# Fitting a minibinder to an Mrr domain protein

An exposed strand edge beside a helix poses a double chemical problem: a binder must satisfy the strand's backbone hydrogen bonds while fitting its side chains to a surface that mixes small serines with bulky phenylalanines. The site considered here belongs to a bacterial type IV restriction endonuclease Mrr domain-containing protein, and its partner is a 65-residue minibinder. All structures and outcomes below are computed predictions, untested by experiment.

Target sequence: MQHEQSFADSFNSFMRSKAQQYGCSFHSFSVDGQDRDAGSDYVLTDANRFAMVEFKYTSRDLLSEKNKPRRLVLCKKLLARDDMRILHDKCHFVSWTEPPTMSVRTNIYRHEICTRAVFGAHCGLEADLANDATRAQAAVFAEEFFSGAGIRSLSLNDFQTYVAWVMAETSASSNTTLELLTHDPSAKELTLVRFSSLSQAHSWVQSHLPPPPTRRRGHSHGI

Starting binder sequence: GETLTIKIIRVGDLEEVFRVFEKPNGSFYAILNDEFFFFPNRRELEEFLRWARRELTREWRRLNS

Here is the predicted structure of the unmutated complex.
């Protein structure tokens, strides 16, 4: 548990390095909420598309999800909603390090977590064990995320639909809003920026990136 | 930011080159052939490098037996 934040920070550094390699943008926002009802530690974006990731330090720590009753609710609700499962599989992931090599792995959240192995034999879920066929190395995840093909990310509208649904179905509070936090990279001092919606975070990202190249000018954009 | 160091492990004619990044908080991550590794501190990194040498030695023996 104590290493999760440090792991998440290094994962974000790795993703930023991959974004630079691919000529893409990358931003991450930590999720701030009472019960972490969204089922994720971070929202990731390439400025256009979004995903979210729950971090665990090692594969043993994946079992800690059983201590979060609302995560079992999420798993069960996903069984009932084909449309939300389709969205989930494209945007909602878990990542951990795999002993003894300590290599970083990813999987679709429900494929790794929504199992009887995590929640117990009588939990009401259908799968006994993780679906390891969808596990990916972090570099493969990054490549697919930045490809823009929609395998590892959703459009803003689809992501908002999915997150709103998750929060409505799993939140203890009917008025829970998603709070996102990031550091302002343009500030000389460490500055924390807070958003109360995905639309605010998206707008902020757009204002802090060079615009895409255009045919009209191509000389007026920063960086 | 982070500090990059190149770590090279050699066994016979075999070689592995790790790009190792040190974070300001004293944790590390490393990249080998697009594989990403995370270490919470220097001790864990050094244990990994020793393990990597043992694995490379095992591979060298397999190729030369």
């Amino acid at each position: 548990m104590q290493h999760e934040q440090s792991f998440a920070d290094s994962f974000n550094s790795f993703m930023r390095s991959k974004a630079q390699q691919y000529g893409c943008s990358f931003h991450s926002f930590s999720v701030d909420g009472q019960d972490r009802d969204a089922g994720s530690d971070y929202v990731l974006t390439d400025a256009n598309r979004f995903a979210m990731v729950e971090f665990k330090y090692t594969s043993r720590d994946l079992l800690s999800e059983k201590n979060k009753p609302r995560r079992l609710v999420l798993c069960k609700k996903l069984l009932a909603r084909d449309d939300m499962r389709i969205l989930h599989d494209k945007c909602h992931f878990v990542s951990w390090t795999e002993p003894p090599t300590m290599s970083v792995r990813t999987n679709i959240y429900r494929h790794e977590i929504c199992t009887r192995a995590v929640f117990g034999a009588h939990c009401g879920l259908e799968a006994d064990l993780a679906n390891d066929a969808t596990r990916a190395q972090a570099a493969v995840f990054a490549e697919e995320f930045f490809s823009g093909a929609g395998i590892r990310s959703l459009s803003l509208n689809d992501f908002q639909t999915y997150v709103a649904w998750v929060m409505a179905e799993t939140s203890a509070s009917s008025n829970t809003t998603l709070e996102l936090l990031t550091h302002d990279p343009s500030a000389k001092e460490l500055t924390l920026v807070r958003f109360s919606s995905l639309s605010q975070a998206h707008s902020w990202v757009q204002s802090h990136l060079p615009p895409p190249p255009t045919r009209r000018r191509g000389h007026s954009h920063g960086i | 930011g982070e500090t990059l160091t190149i770590k090279i492990i050699r066994v016979g004619d075999l070689e592995e080159v790790f790009r190792v990044f040190e974070k300001p908080n004293g944790s590390f991550y490393a990249i080998l052939n697009d594989e990403f590794f995370f270490f919470p501190n220097r001790r864990e990194l050094e244990e990994f490098l020793r393990w990597a040498r043992r694995e490379l030695t095992r591979e060298w023996r397999r190729l030369n037996s």

In the starting model, the binder's strand 4 pairs with a target strand, with backbone hydrogen bonds from binder F36 to target V104 and from binder F38 to target M102. Binder strands 2 and 3 meet the target's N-terminal helix, and the binder's helix lies by target T101. Each mutant is made from, and compared with, the best binder so far, called the parent sequence.

## The binder's sheet and helix

With Y29P/F38I/F48I in place, predicted binding falls sharply. In the parent, binder Y29 rests against target S10 and S13, binder F38 against target S6, F7, S10, Y57 and T97, and binder F48 just grazes target T101. The mutant cannot be placed reliably on the target. Proline lacks the backbone NH used in strand pairing, but three aromatic rings vanish together, so the blame cannot be assigned to one mutation.

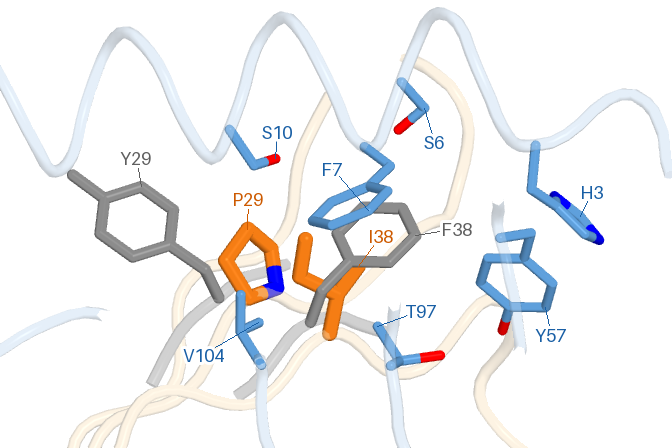
Binder F38I and Y29P near target S6, F7, S10 and Y57, with old side chains in gray, new ones in orange and target residues in blue. Each close-up shows one of several predicted models, with close polar atoms joined by dashes; the discussion ignores those that don't recur across predictions.

Binding to the target under F36M is predicted to improve. The methionine, on strand 4, touches the same target residues as the phenylalanine (S10, F11, F14, V104 and A138) and keeps the backbone bond to V104, while binder F37 gains a contact with target M102. A flexible, unbranched side chain may settle into this largely hydrophobic pocket more easily than a rigid ring. F36M joins the parent sequence.

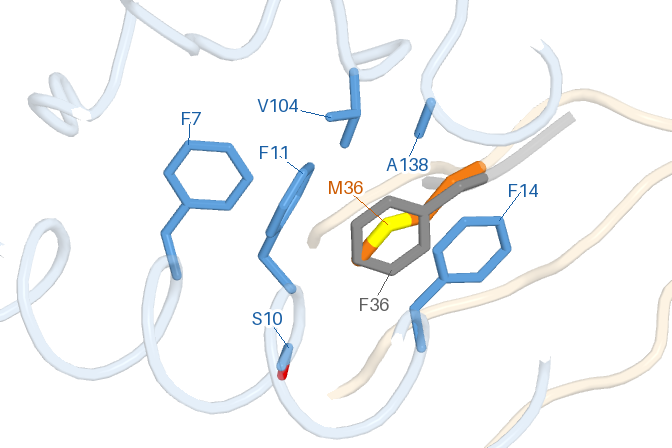
Binder F36M among target S10, F11, F14, V104 and A138.

Set against the parent sequence, the F48P mutant is found to be inferior in computed binding. This binder helix position now touches target T101, and proline does too. Binder E47 even gains a contact with target P100. The contacts do not explain the loss, which may reflect proline's tendency to distort a helix. F48 stays.

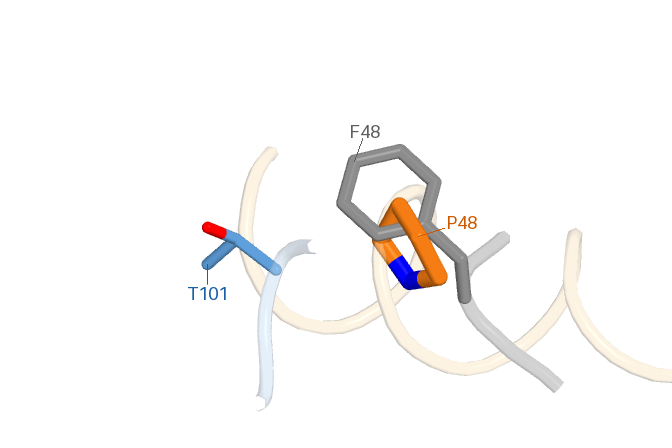
Binder F48P beside target T101.

## Side chains facing the target's N-terminal helix

It would seem that F38I alone leaves predicted affinity far lower. The parent's ring spans the target's helix (S6, F7 and S10), loop residue Y57 and strand residue T97, whereas the mutant has no dependable bound arrangement. Isoleucine is hydrophobic and suits strands, so the likely fault is its short, branched shape. This mutation could by itself account for the earlier triple mutant's loss.

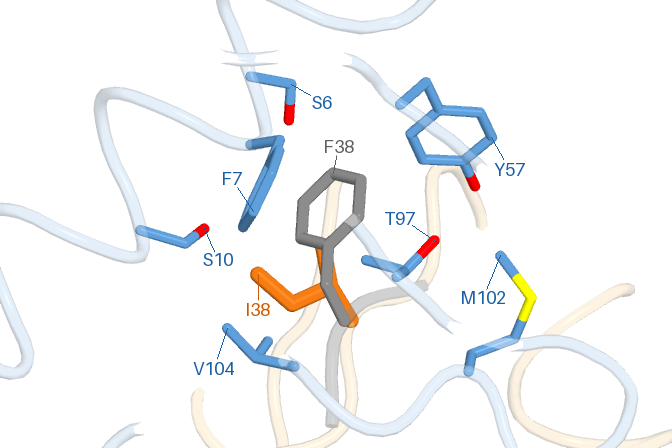
Binder F38I with target S6, F7, S10, Y57 and T97.

For modelled binding, F38M is strongly detrimental. Methionine reaches farther than isoleucine, yet the ring's broad contacts again give way to an uncertain placement. The exchange that helps at binder position 36 therefore does not transfer two residues along the strand, perhaps because position 38 needs a flat aromatic face against target F7 and Y57.

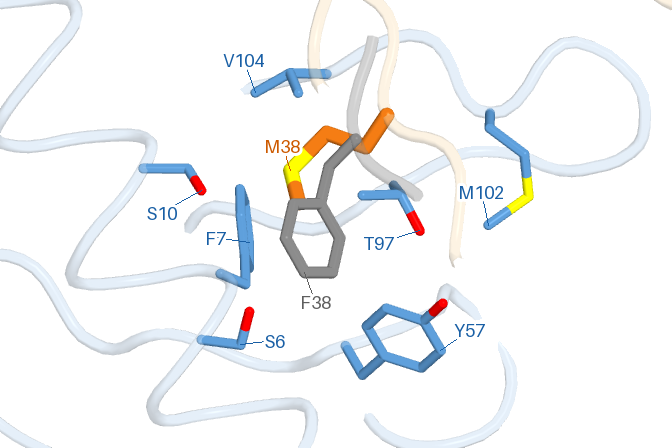
Binder F38M with target F7, S10, Y57 and T97.

Mutant K23H/M36K/P40I, assessed against the target, shows a large loss in predicted affinity. In the parent, binder K23 forms a salt bridge with target D9 and a hydrogen bond with target S13, and the binder's loop residue P40 leans on target H3 and Y57. No trustworthy complex emerges for the mutant. Replacing binder M36 with a charged lysine beside target F11 and F14 is a plausible cause, though a mostly neutral histidine or a loop freed of its proline could also contribute.

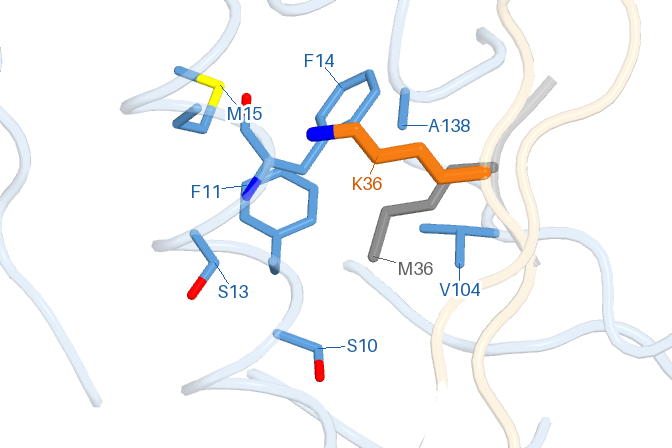
Binder M36K, with the mutant overlaid on the parent's pose, near target S10, F11, F14, V104 and A138.

With M36W in place, computed binding drops steeply. Methionine sits among target F11, F14, V104 and A138, but with tryptophan the binder's position becomes uncertain. The pocket seems limited in size: it accepts phenylalanine, prefers methionine and probably has no room for a double ring.

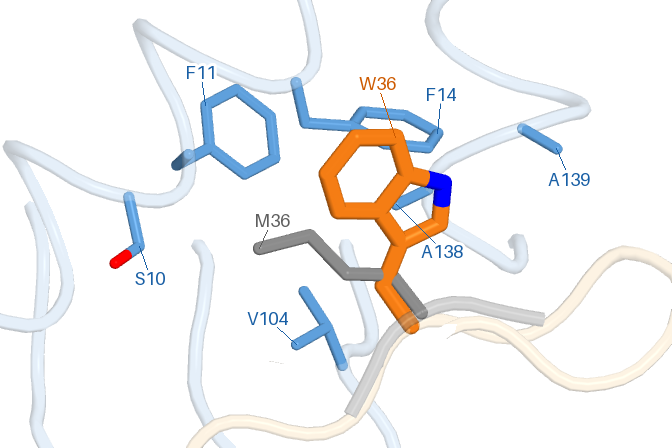
Binder M36W, with the mutant superposed on the parent's pose, near target F11, F14, V104, A138 and A139.

Predicted binding under K23R/S27T/F38I is severely impaired. Arginine keeps the charge that binder K23 offers target D9, and binder S27, on strand 3, only brushes target S6 and S10 to begin with. The mutant yields no reliable contacts to compare. F38I is already very damaging alone, and these two conservative mutations do not rescue it. The parent still carries only F36M.

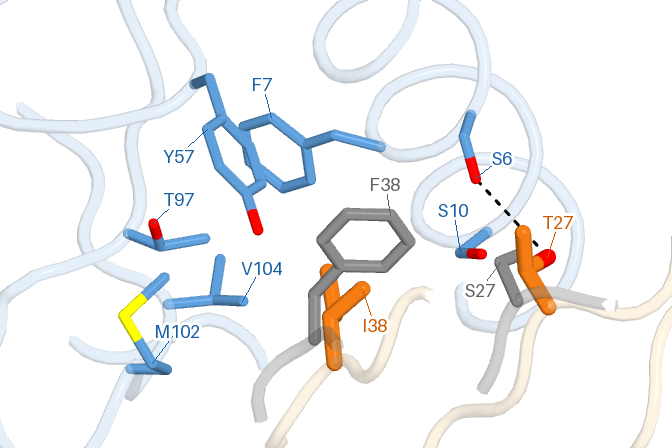
Binder F38I and S27T with target S6, F7, S10 and Y57.

## Across the binder's strands

When the V20I mutant is set against the parent sequence, its predicted binding is about the same. Neither side chain at this strand 2 position makes lasting contact with the target, so the extra carbon presumably has little to act on. V20 is retained.

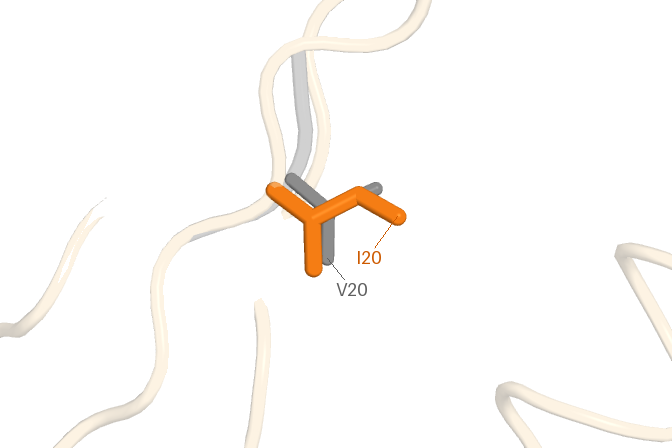
Binder V20I, with no target residue near enough to be drawn.

F37L would seem to leave modelled affinity higher. On strand 4, the phenylalanine lies against target T101, M102 and S103. Leucine keeps only the M102 contact, while binder W51 newly reaches target P100. Because side chains alternate along a strand, binder position 37 points away from the pockets used by 36 and 38, and a smaller residue here may let the binder's helix settle against the target loop. A residue can thus touch less while the design fares better. F37L is carried forward.

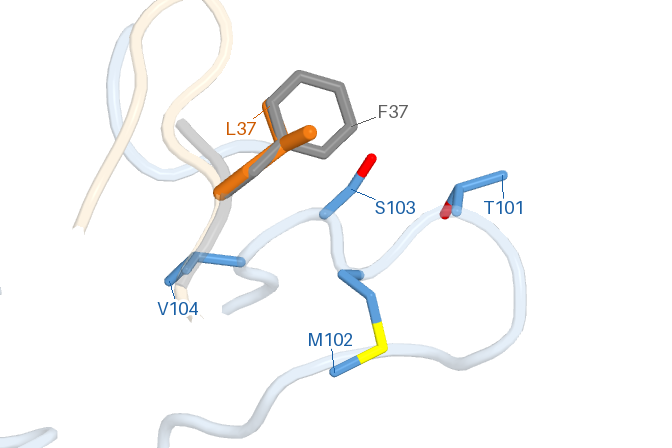
Binder F37L alongside target T101, M102, S103 and V104.

For binding to the target, I31W is predicted to be highly detrimental. The isoleucine on strand 3 meets target F14, and tryptophan extends that contact to target S17 and K18. The added contacts do not themselves explain the loss. One possibility is that the bulky ring, lying against these polar residues, disturbs how the sheet sits on the target helix. I31 stays.

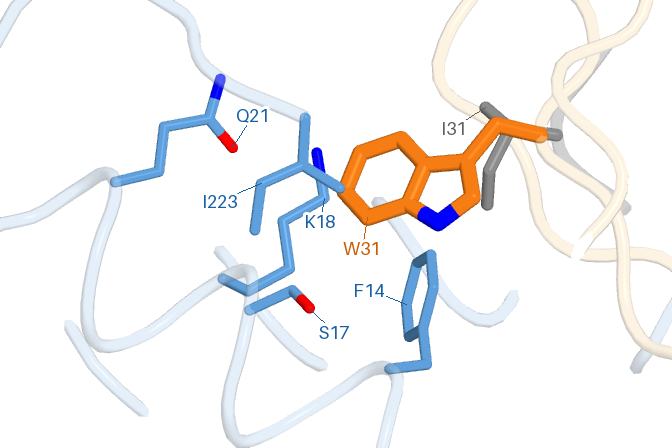
Binder I31W near target F14, S17, K18 and Q21.

Mutant Y29T, judged against the target, gives a large loss in computed affinity. The tyrosine on strand 3 covers target S10 and S13, whereas threonine scarcely reaches S10. The salt bridge from binder K23 to target D9 also disappears, and binder E35 loses a hydrogen bond to target Q137 while gaining packing against target S103. Threonine is comfortable in strands, so the missing ring is the likelier cause, with effects that seem to spread to polar contacts. Y29 is kept.

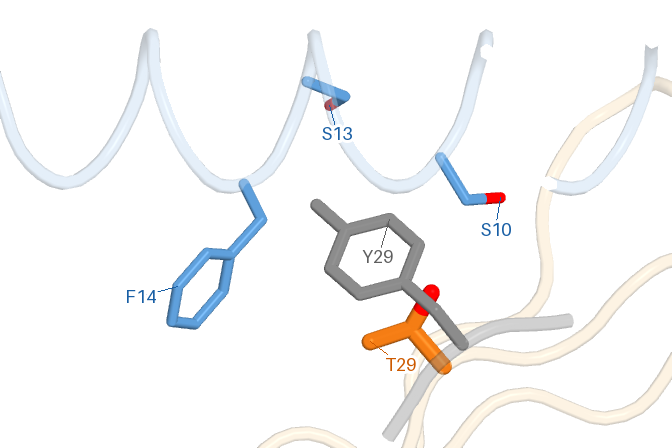
Binder Y29T facing target S10, S13 and F14.

## The binder's helix and the target loop

With W51Y in place, predicted binding stays roughly level. From the binder's helix, either ring lies against target P100 and T101, which suggests that this patch does not need tryptophan's full size. The parent keeps W51.

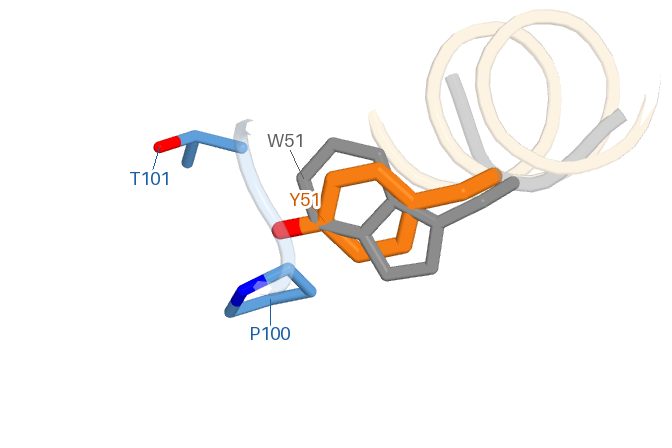
Binder W51Y next to target P100 and T101.

Binding under F18Y/E47K/F48Y is expected to improve. Binder positions 18, on strand 2, and 47, on the helix, have no persistent target contact before or after. At binder position 48, tyrosine keeps the contact with target T101 and adds target M102. That is the most visible change, but the charge reversal at 47 or the new hydroxyl at 18 could act indirectly, and no mutant separates them. All three enter the parent sequence.

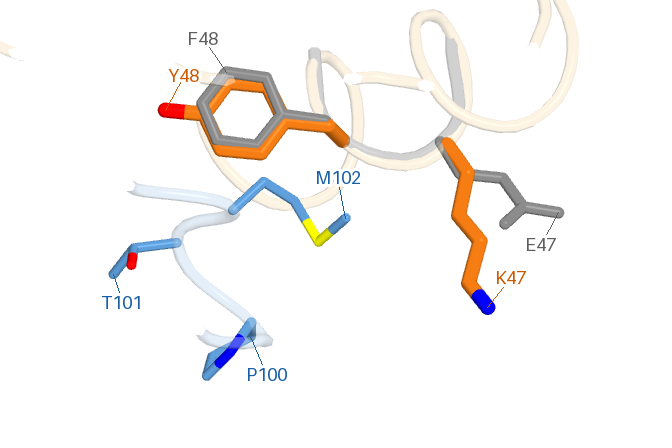
Binder F48Y and E47K with target P100, T101 and M102.

## Along the paired strand

Compared with this parent sequence, the E35N/F38L/F39W mutant is far inferior in predicted binding. Beforehand, binder E35 hydrogen-bonds to target S103 and Q137, binder F38 nestles against target S6, F7, S10 and Y57, and binder F39 touches target M102. Afterward, no bound geometry can be trusted. Loss of the ring at 38 fits the earlier results, although the shortened residue at 35 and the enlarged one at 39 may share responsibility.

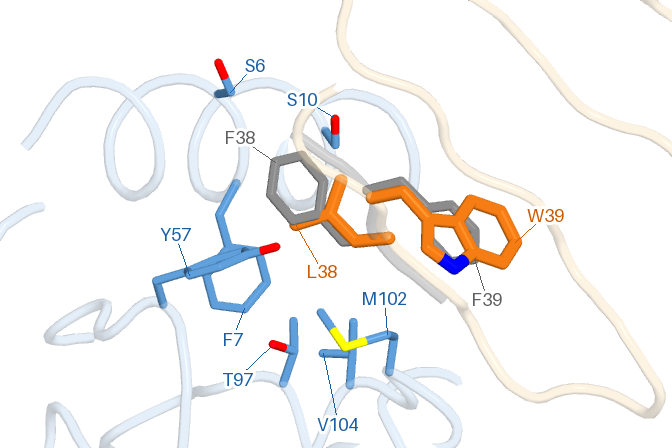
Binder F38L and F39W with target F7, S10, Y57 and M102.

It appears that F38R leaves computed affinity much lower. The phenylalanine's contacts with the target helix and Y57 have no clear counterpart, since the mutant finds no convincing placement. Arginine has a flat tip, but its charge is probably costly to bury beside target F7 and Y57. The parent is unchanged.

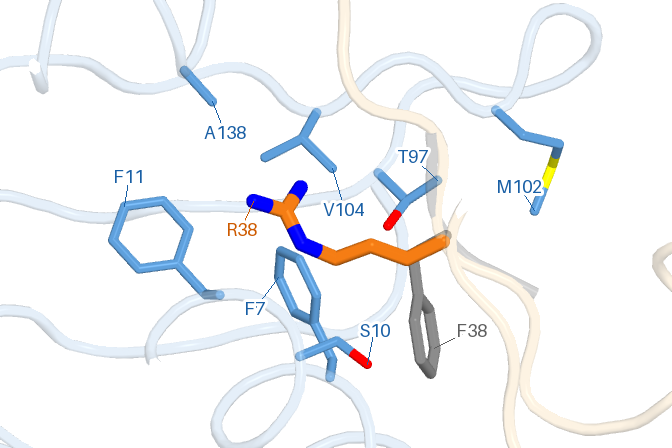
Binder F38R, with the mutant laid over the parent's pose, near target F7, S10, F11, T97 and V104.

## The whole interface

The best design carries F18Y/F36M/F37L/E47K/F48Y. It is predicted to bind far better than the starting sequence, and its interface is modelled with confidence.

Final binder sequence: GETLTIKIIRVGDLEEVYRVFEKPNGSFYAILNDEMLFFPNRRELEKYLRWARRELTREWRRLNS

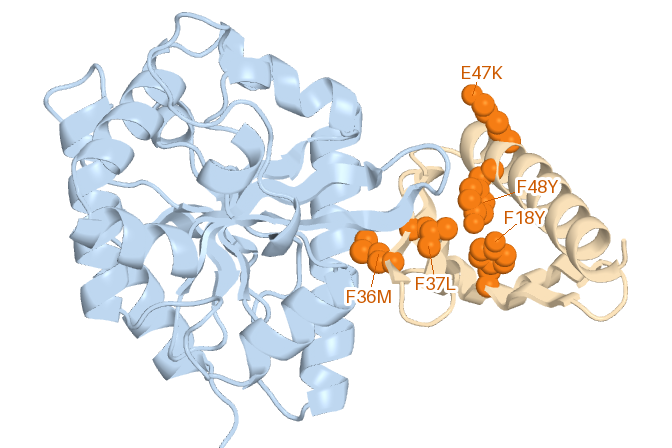
The final complex, with the target in pale blue, the binder in pale orange and side chains that differ from the start as orange spheres.

The predictions favor a binder strand that pairs with the backbone of target M102 and V104 and presents two differently shaped hydrophobic side chains. Binder position 38 wants phenylalanine against target S6, F7, S10 and Y57, where isoleucine, methionine and arginine each fare far worse. Binder position 36 does best with methionine among target F11, F14, V104 and A138. Tryptophan is disfavored there, and a charge probably is too. Between them, at 37, leucine is preferred to phenylalanine.

Along the target helix, the models favor tyrosine over the much smaller threonine at binder position 29, and compact isoleucine over bulky tryptophan at 31. Binder K23 and E35 supply polar links, to target D9 and S13 and to target S103 and Q137 respectively, though neither is tested alone. On the binder's helix, aromatic residues at 48 and 51 suit the target stretch from P100 to M102, with either tryptophan or tyrosine serving at 51, while proline at 48 is best avoided.